Designing a minibinder against a YciI family protein

The target was a YciI family protein from Alphaproteobacteria.

Target sequence: MYIITLTLTGLKSKAPDFIAAHNAWITQGFDDGVFVLVGGLKPQGGGVILAGGSDITSIEERVSEDPFVAEGIAIPHIQEVAPARTDPRLSFLSCASS

Starting binder sequence: SEYEAMREAYELLRELGYSGEIIGFYVMKAPKLVLIVLKLLKEGKSVEEVKKVVRKYMRQNGLADPSFFVQMVMFVKALKKKLEERKASQ

The predicted pose of the binder on its target:
Amino acid sequence: MYIITLTLTGLKSKAPDFIAAHNAWITQGFDDGVFVLVGGLKPQGGGVILAGGSDITSIEERVSEDPFVAEGIAIPHIQEVAPARTDPRLSFLSCASS
Amino acid sequence: SEYEAMREAYELLRELGYSGEIIGFYVMKAPKLVLIVLKLLKEGKSVEEVKKVVRKYMRQNGLADPSFFVQMVMFVKALKKKLEERKASQ
């Protein structure tokens, strides 16, 4: 699974112009079965995404298409995580790929 | 020259509003890749064409950092946009 962090830049004033496209990109990630959680980072702002199922190259390409990333509004960081234990309701987060 | 191309990439990104700290972090990690990217963009290559070169360069140089790949793609798009803006204003 992957932890994706979106850190706002000095270009964050552009966010209102791209928020609808960014939200559509988020919705597509859920619809594709890749995203499992999206949230805001507190207190500093920015976002976090938990993703599973895909290989690292697929995640890289997906994140690069985020309108906030493409427009320089947010800087992405991608951390791969091999889940050691999960709640039974989250057993689908157990990684089957390397 | 590498110095002049690096200075140009720095200036373009500063004009887009990136801080010097952010530019220094990415540019200093792979200065030769930044020069290649700038050259390809000036030749009129598409973002997709430049992405392929970035990925090939990273494989050949042992750069296995998914954050860095996506961050480089962000800079490719930003540099392309800025070069188009400068061309339109001249």

Every structure and every verdict on binding here came from a prediction, and none was measured.

The first variant, L16F+P66Y, greatly reduced predicted binding relative to the starting design. Binder L16 had only grazed target L11, while P66, in helix 5, had nestled against target I56, E60 and I78. The model could not place the variant reliably. Tyrosine may have been too bulky for the proline's site, but neither change was tested alone. The starting design remained the template, the best design so far and the basis for the next variant.

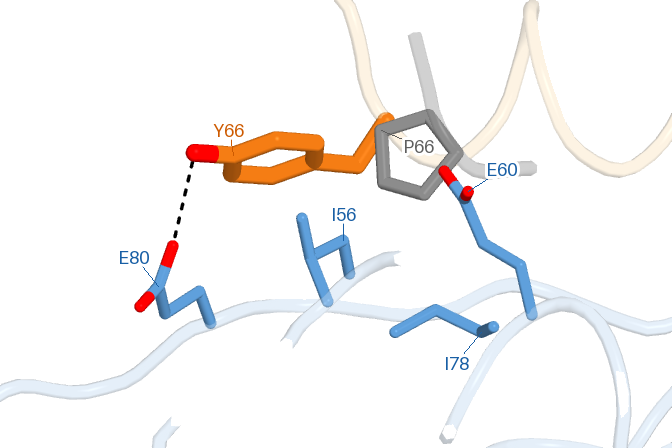
Binder P66Y near target I56, E60, I78 and E80, with the old side chain gray, the new one orange and target residues blue. These views use one predicted model apiece and draw its polar contacts as dashes; the discussion ignores those that don't recur across predictions.

With L16E, predicted affinity rose sharply. The new glutamate in helix 1 rested against target L11 and formed a salt bridge with target K14, which leucine could not do. That charge pairing apparently outweighed losses elsewhere: binder V70 and V73 left target S64, and binder K81 lost its salt bridge to target E71. This variant became the template.

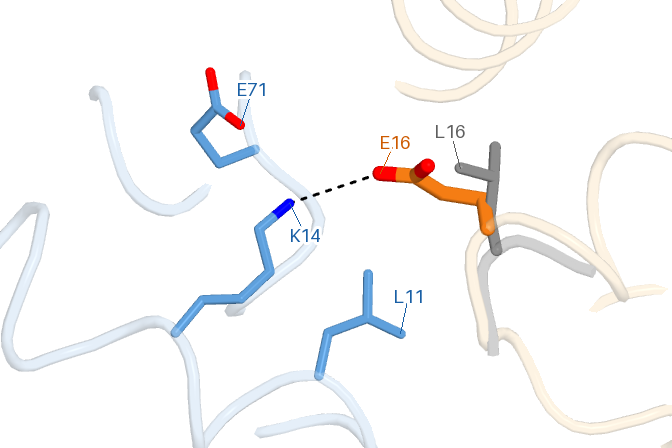
Binder L16E beside target L11, K14 and E71.

Y26F reduced predicted binding. In helix 2, the tyrosine had leaned on target I75, but phenylalanine kept no lasting contact, and binder I22 also parted from target T9. The two rings differ only by a hydroxyl, which may have helped seat this helix against the target.

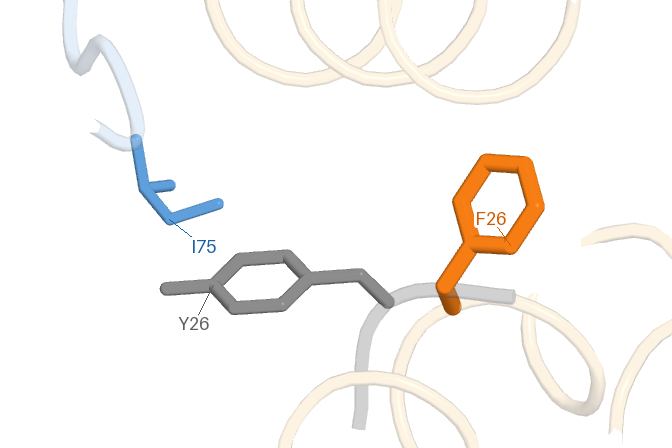
Binder Y26F beside target I75.

E16K made predicted affinity fall steeply. The salt bridge to target K14 gave way to two positive charges lying close together. The new lysine did pair with target E71, but this seemingly could not offset turning an attraction to K14 into a repulsion.

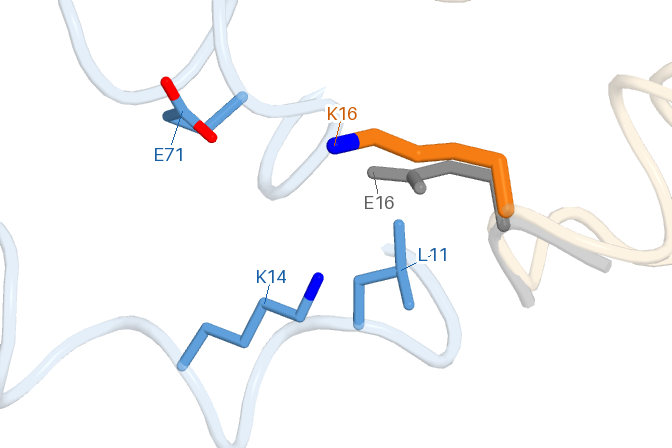
Binder E16K with target L11, K14 and E71.

Y18H+V70Y was much less likely to bind, by the model. Binder Y18, in a loop, had covered target L11 and G72, and V70, in helix 5, had fitted among target E60, P76 and I78. No trustworthy arrangement emerged for the variant. Crowding by a large ring in the valine's place was plausible, though the more polar histidine could also have contributed.

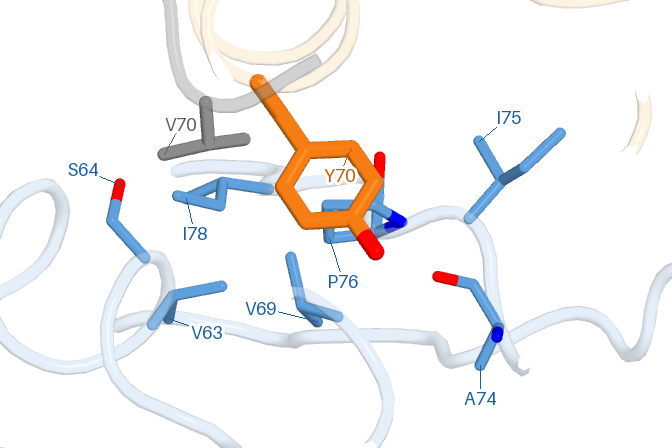
Binder V70Y laid onto the template's pose, among target V63, S64, V69, A74, I75, P76 and I78.

For F69Y+Q71K, both in helix 5, predicted binding was strongly reduced. Tyrosine kept the phenylalanine's contact with target E60 and added a hydrogen bond to target E61. Lysine still lay against target I75 and P76 but lacked the glutamine's hydrogen bond to the P76 backbone. Binder Y26 also lost target I75, and V70 traded target I78 for S64. The backbone bond may have mattered more than the new one, though the paired changes left this unproven.

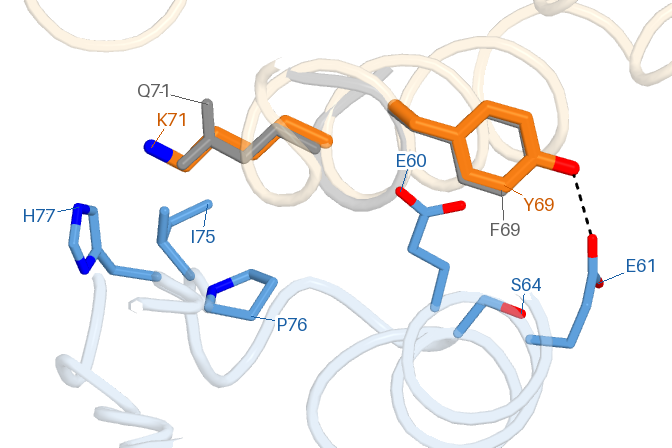
Binder F69Y+Q71K with target E60, E61, S64, I75, P76 and H77.

Y18F+K81R improved predicted binding. Phenylalanine covered target L11 and G72 as tyrosine had, suggesting that this hydroxyl was dispensable. In helix 5, arginine stayed near the like charge of target K14, as lysine had, but also hydrogen-bonded to the backbone of target A70 and lay along E71. Its longer reach and extra hydrogen-bond donors offered one explanation, although either change could have supplied the gain. Both joined E16 in the new template.

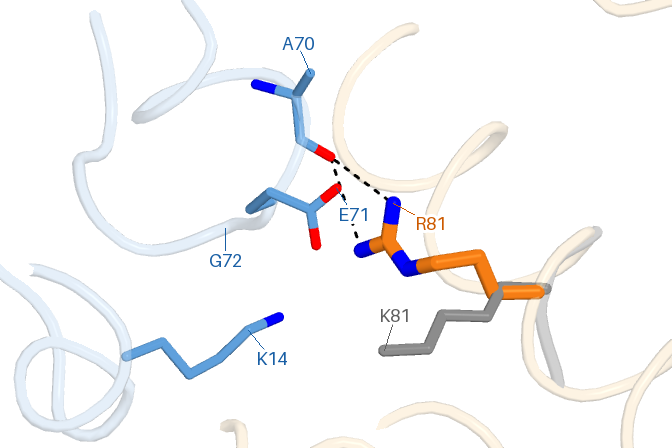
Binder K81R near target K14, A70, E71 and G72.

When E16L restored the original leucine, predicted affinity fell. The salt bridge to target K14 disappeared, leaving only a glancing touch on target L11. This again pointed to the value of a negative charge at binder position 16.

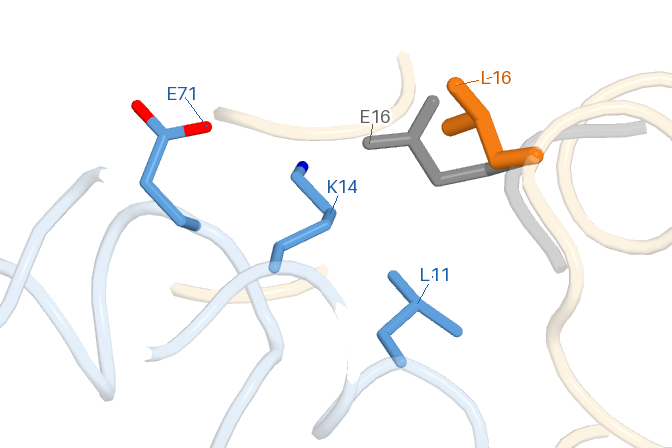
Binder E16L near target L11, K14 and E71.

F69R+R81K brought a large fall in predicted affinity. Binder F69 had rested on target E60, and R81 had engaged target A70 and E71. An arginine near E60 might have seemed a natural charge match, but the model found no dependable binding position, so the contacts could not show which change did the harm.

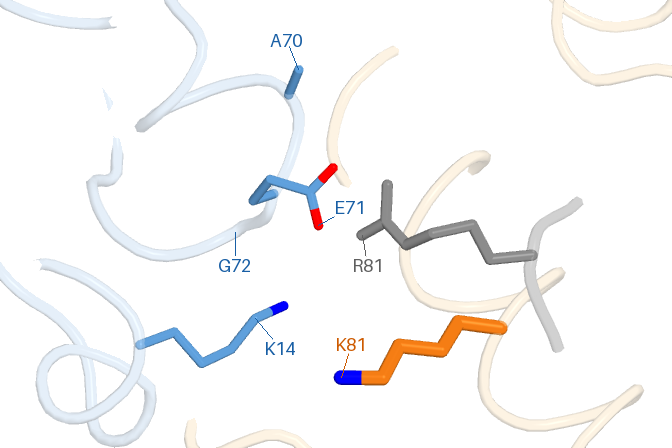
Binder R81K with target K14, A70, E71 and G72.

V70K+M74K left the binder far less likely to bind, by the model. In the template, V70 had touched target E60, V63, P76 and I78, and M74, one helical turn along, had lain over target V69, G72 and I75. The variant's placement was uncertain. Burying two charges against this mostly nonpolar surface probably cost them their contact with water for little return.

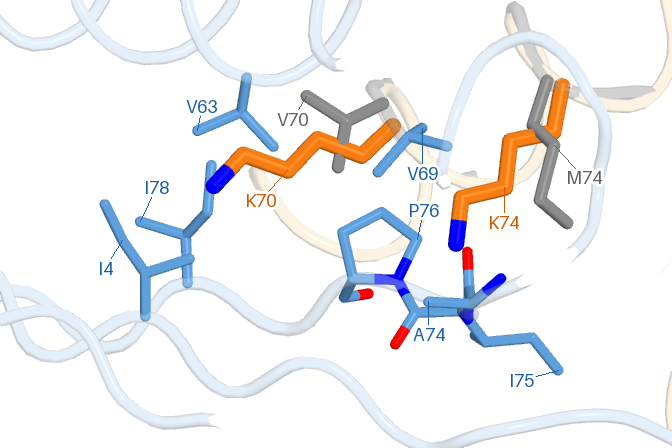
Binder V70K+M74K laid onto the template's pose, with target I4, V63, V69, A74, I75, P76 and I78.

K77L+R81W also reduced predicted binding greatly. Binder K77, in helix 5, had hydrogen-bonded to the backbone of target S64, formed a salt bridge with E65 and touched A70, whose backbone accepted a hydrogen bond from binder R81. The model gave no reliable complex. Leucine cannot make such polar links and tryptophan lacks arginine's flexibility, so either or both may have been responsible.

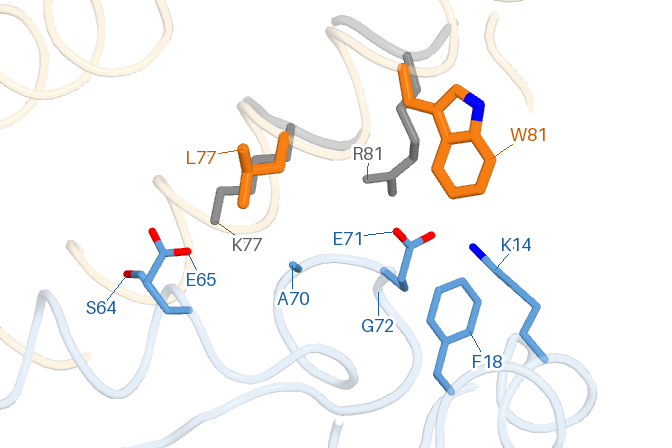
Binder K77L+R81W laid onto the template's pose, near target K14, F18, S64, E65, A70, E71 and G72.

With G17I+V70W, predicted affinity dropped sharply. Binder G17, in the loop, had just brushed target L11, whereas V70 had been surrounded by target residues. The variant could not be positioned with confidence. Tryptophan likely overfilled the valine's site, although replacing a flexible glycine might also have strained the loop.

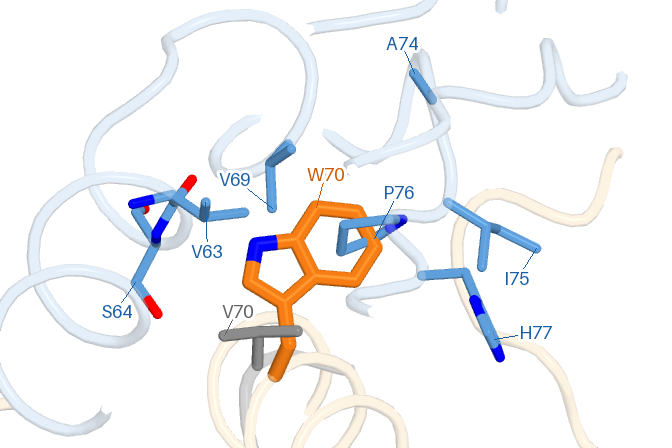
Binder V70W laid onto the template's pose, among target V63, S64, V69, A74, I75, P76 and H77.

Y26L+V70W was likewise much less likely to bind, by the model. It removed the binder ring that had leaned on target I75 and again enlarged position 70, and no credible pose resulted. Every variant that replaced V70 had fared very poorly, consistent with a tight nonpolar site, but each had carried a second change.

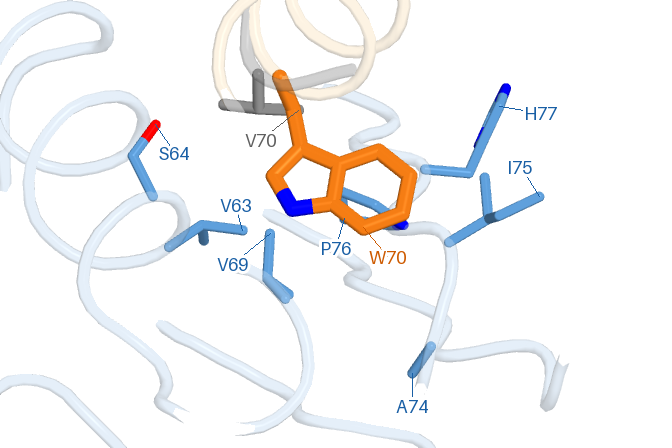
Binder V70W from Y26L+V70W, overlaid on the template's pose with target V63, S64, V69, A74, I75, P76 and H77.

K51L, in helix 4, lowered predicted affinity. Lysine had formed a salt bridge with target E61, while leucine made no persistent contact. Binder R55 lost its own bridge to E61 too, and binder E48 no longer sat near target E61 and E65. The lysine's charge may therefore have helped hold this helix beside the target's acidic patch.

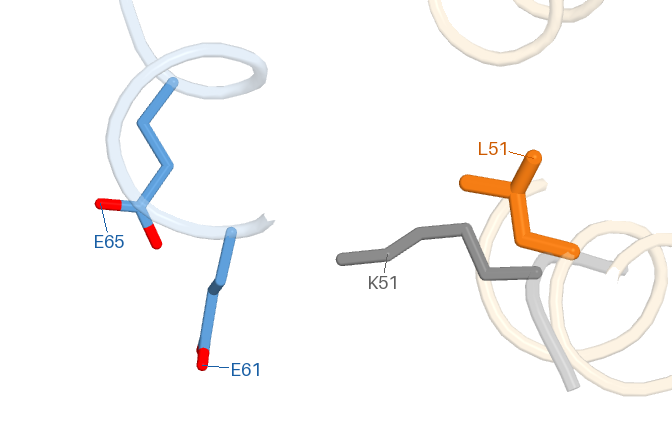
Binder K51L near target E61 and E65.

After E48L, predicted binding was essentially unchanged. The helix 4 glutamate had lain near the like charges of target E61 and E65, and leucine did not consistently reach the target. Removing the apparent repulsion brought no clear benefit, perhaps because water already screened it. The template kept E48.

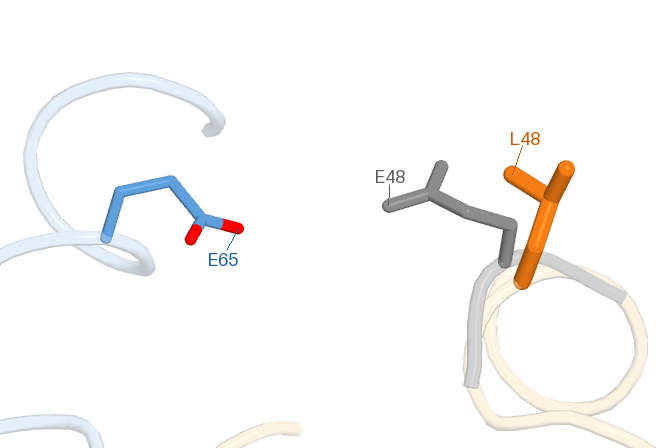
Binder E48L near target E65.

E16K+F18I cut predicted affinity severely. Lysine again put a positive charge beside target K14 in place of a salt bridge, and isoleucine failed to keep the ring's contacts with target L11 and G72. Both losses plausibly counted, and a new contact between binder V70 and target S64 did not rescue the variant.

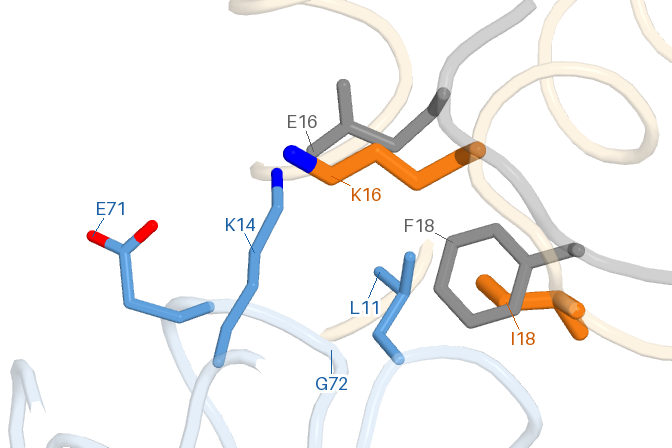
Binder E16K+F18I with target L11, K14, E71 and G72.

For Q71R+R81K, predicted binding was heavily reduced. Both original binder residues had hydrogen-bonded to the target's backbone, Q71 at P76 and R81 at A70. Such bonds depend on reach and angle, which the replacements may have missed, but the modelled complex was too uncertain to tell.

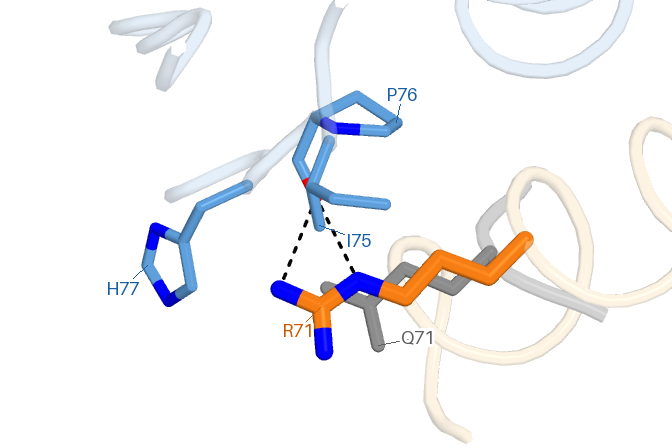
Binder Q71R beside target I75, P76 and H77.

F69Y+R81Q made binding far less likely, by the model. Binder F69 had touched target E60, and R81 had reached target A70 and E71, a distance the shorter glutamine might not span. With no reliable pose, the cause stayed open, especially as F69Y had also been part of an earlier large loss.

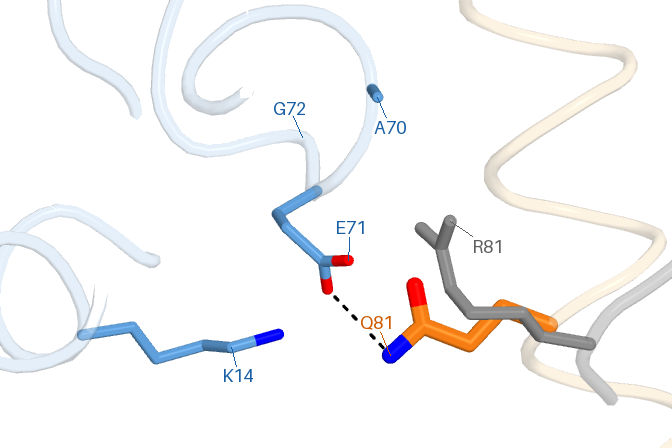
Binder R81Q near target K14, A70, E71 and G72.

The best design overall carried L16E+Y18F+K81R, and its predicted binding was greatly improved over the start, with a confidently modelled interface.

Final binder sequence: SEYEAMREAYELLREEGFSGEIIGFYVMKAPKLVLIVLKLLKEGKSVEEVKKVVRKYMRQNGLADPSFFVQMVMFVKALKRKLEERKASQ

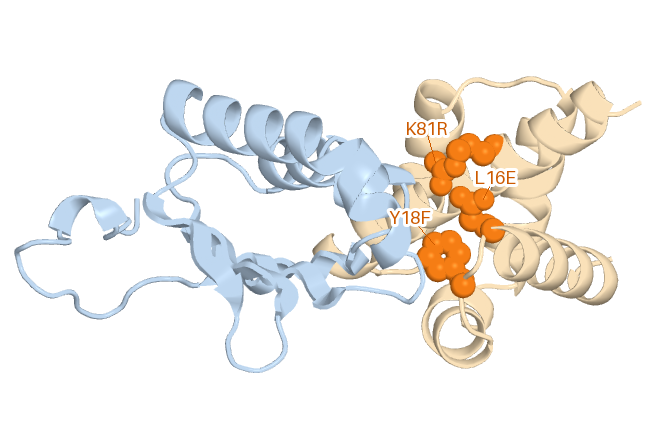
The final complex, with the target pale blue, the binder pale orange and the side chains from L16E+Y18F+K81R as orange spheres.

The predictions favored a binder whose helix 5 carried the interface, with compact P66 and V70 and nonpolar M74 against the target's largely hydrophobic surface, and F69 resting on target E60. Around these, binder S67, Q71, K77 and R81 supplied hydrogen bonds to the target's backbone. These preferences were inferred from contacts and paired changes. Single changes gave firmer support for a negative charge at binder position 16 facing target K14, tyrosine at 26 against target I75, and a positive charge at 51 facing target E61. An aromatic ring at binder position 18 appeared to suit target L11 and G72.

The predictions disfavored lysine at binder position 16, variants with bulky or charged side chains in the nonpolar center, and variants that replaced Q71, K77 or R81. They were indifferent to swapping the glutamate at binder position 48 for leucine.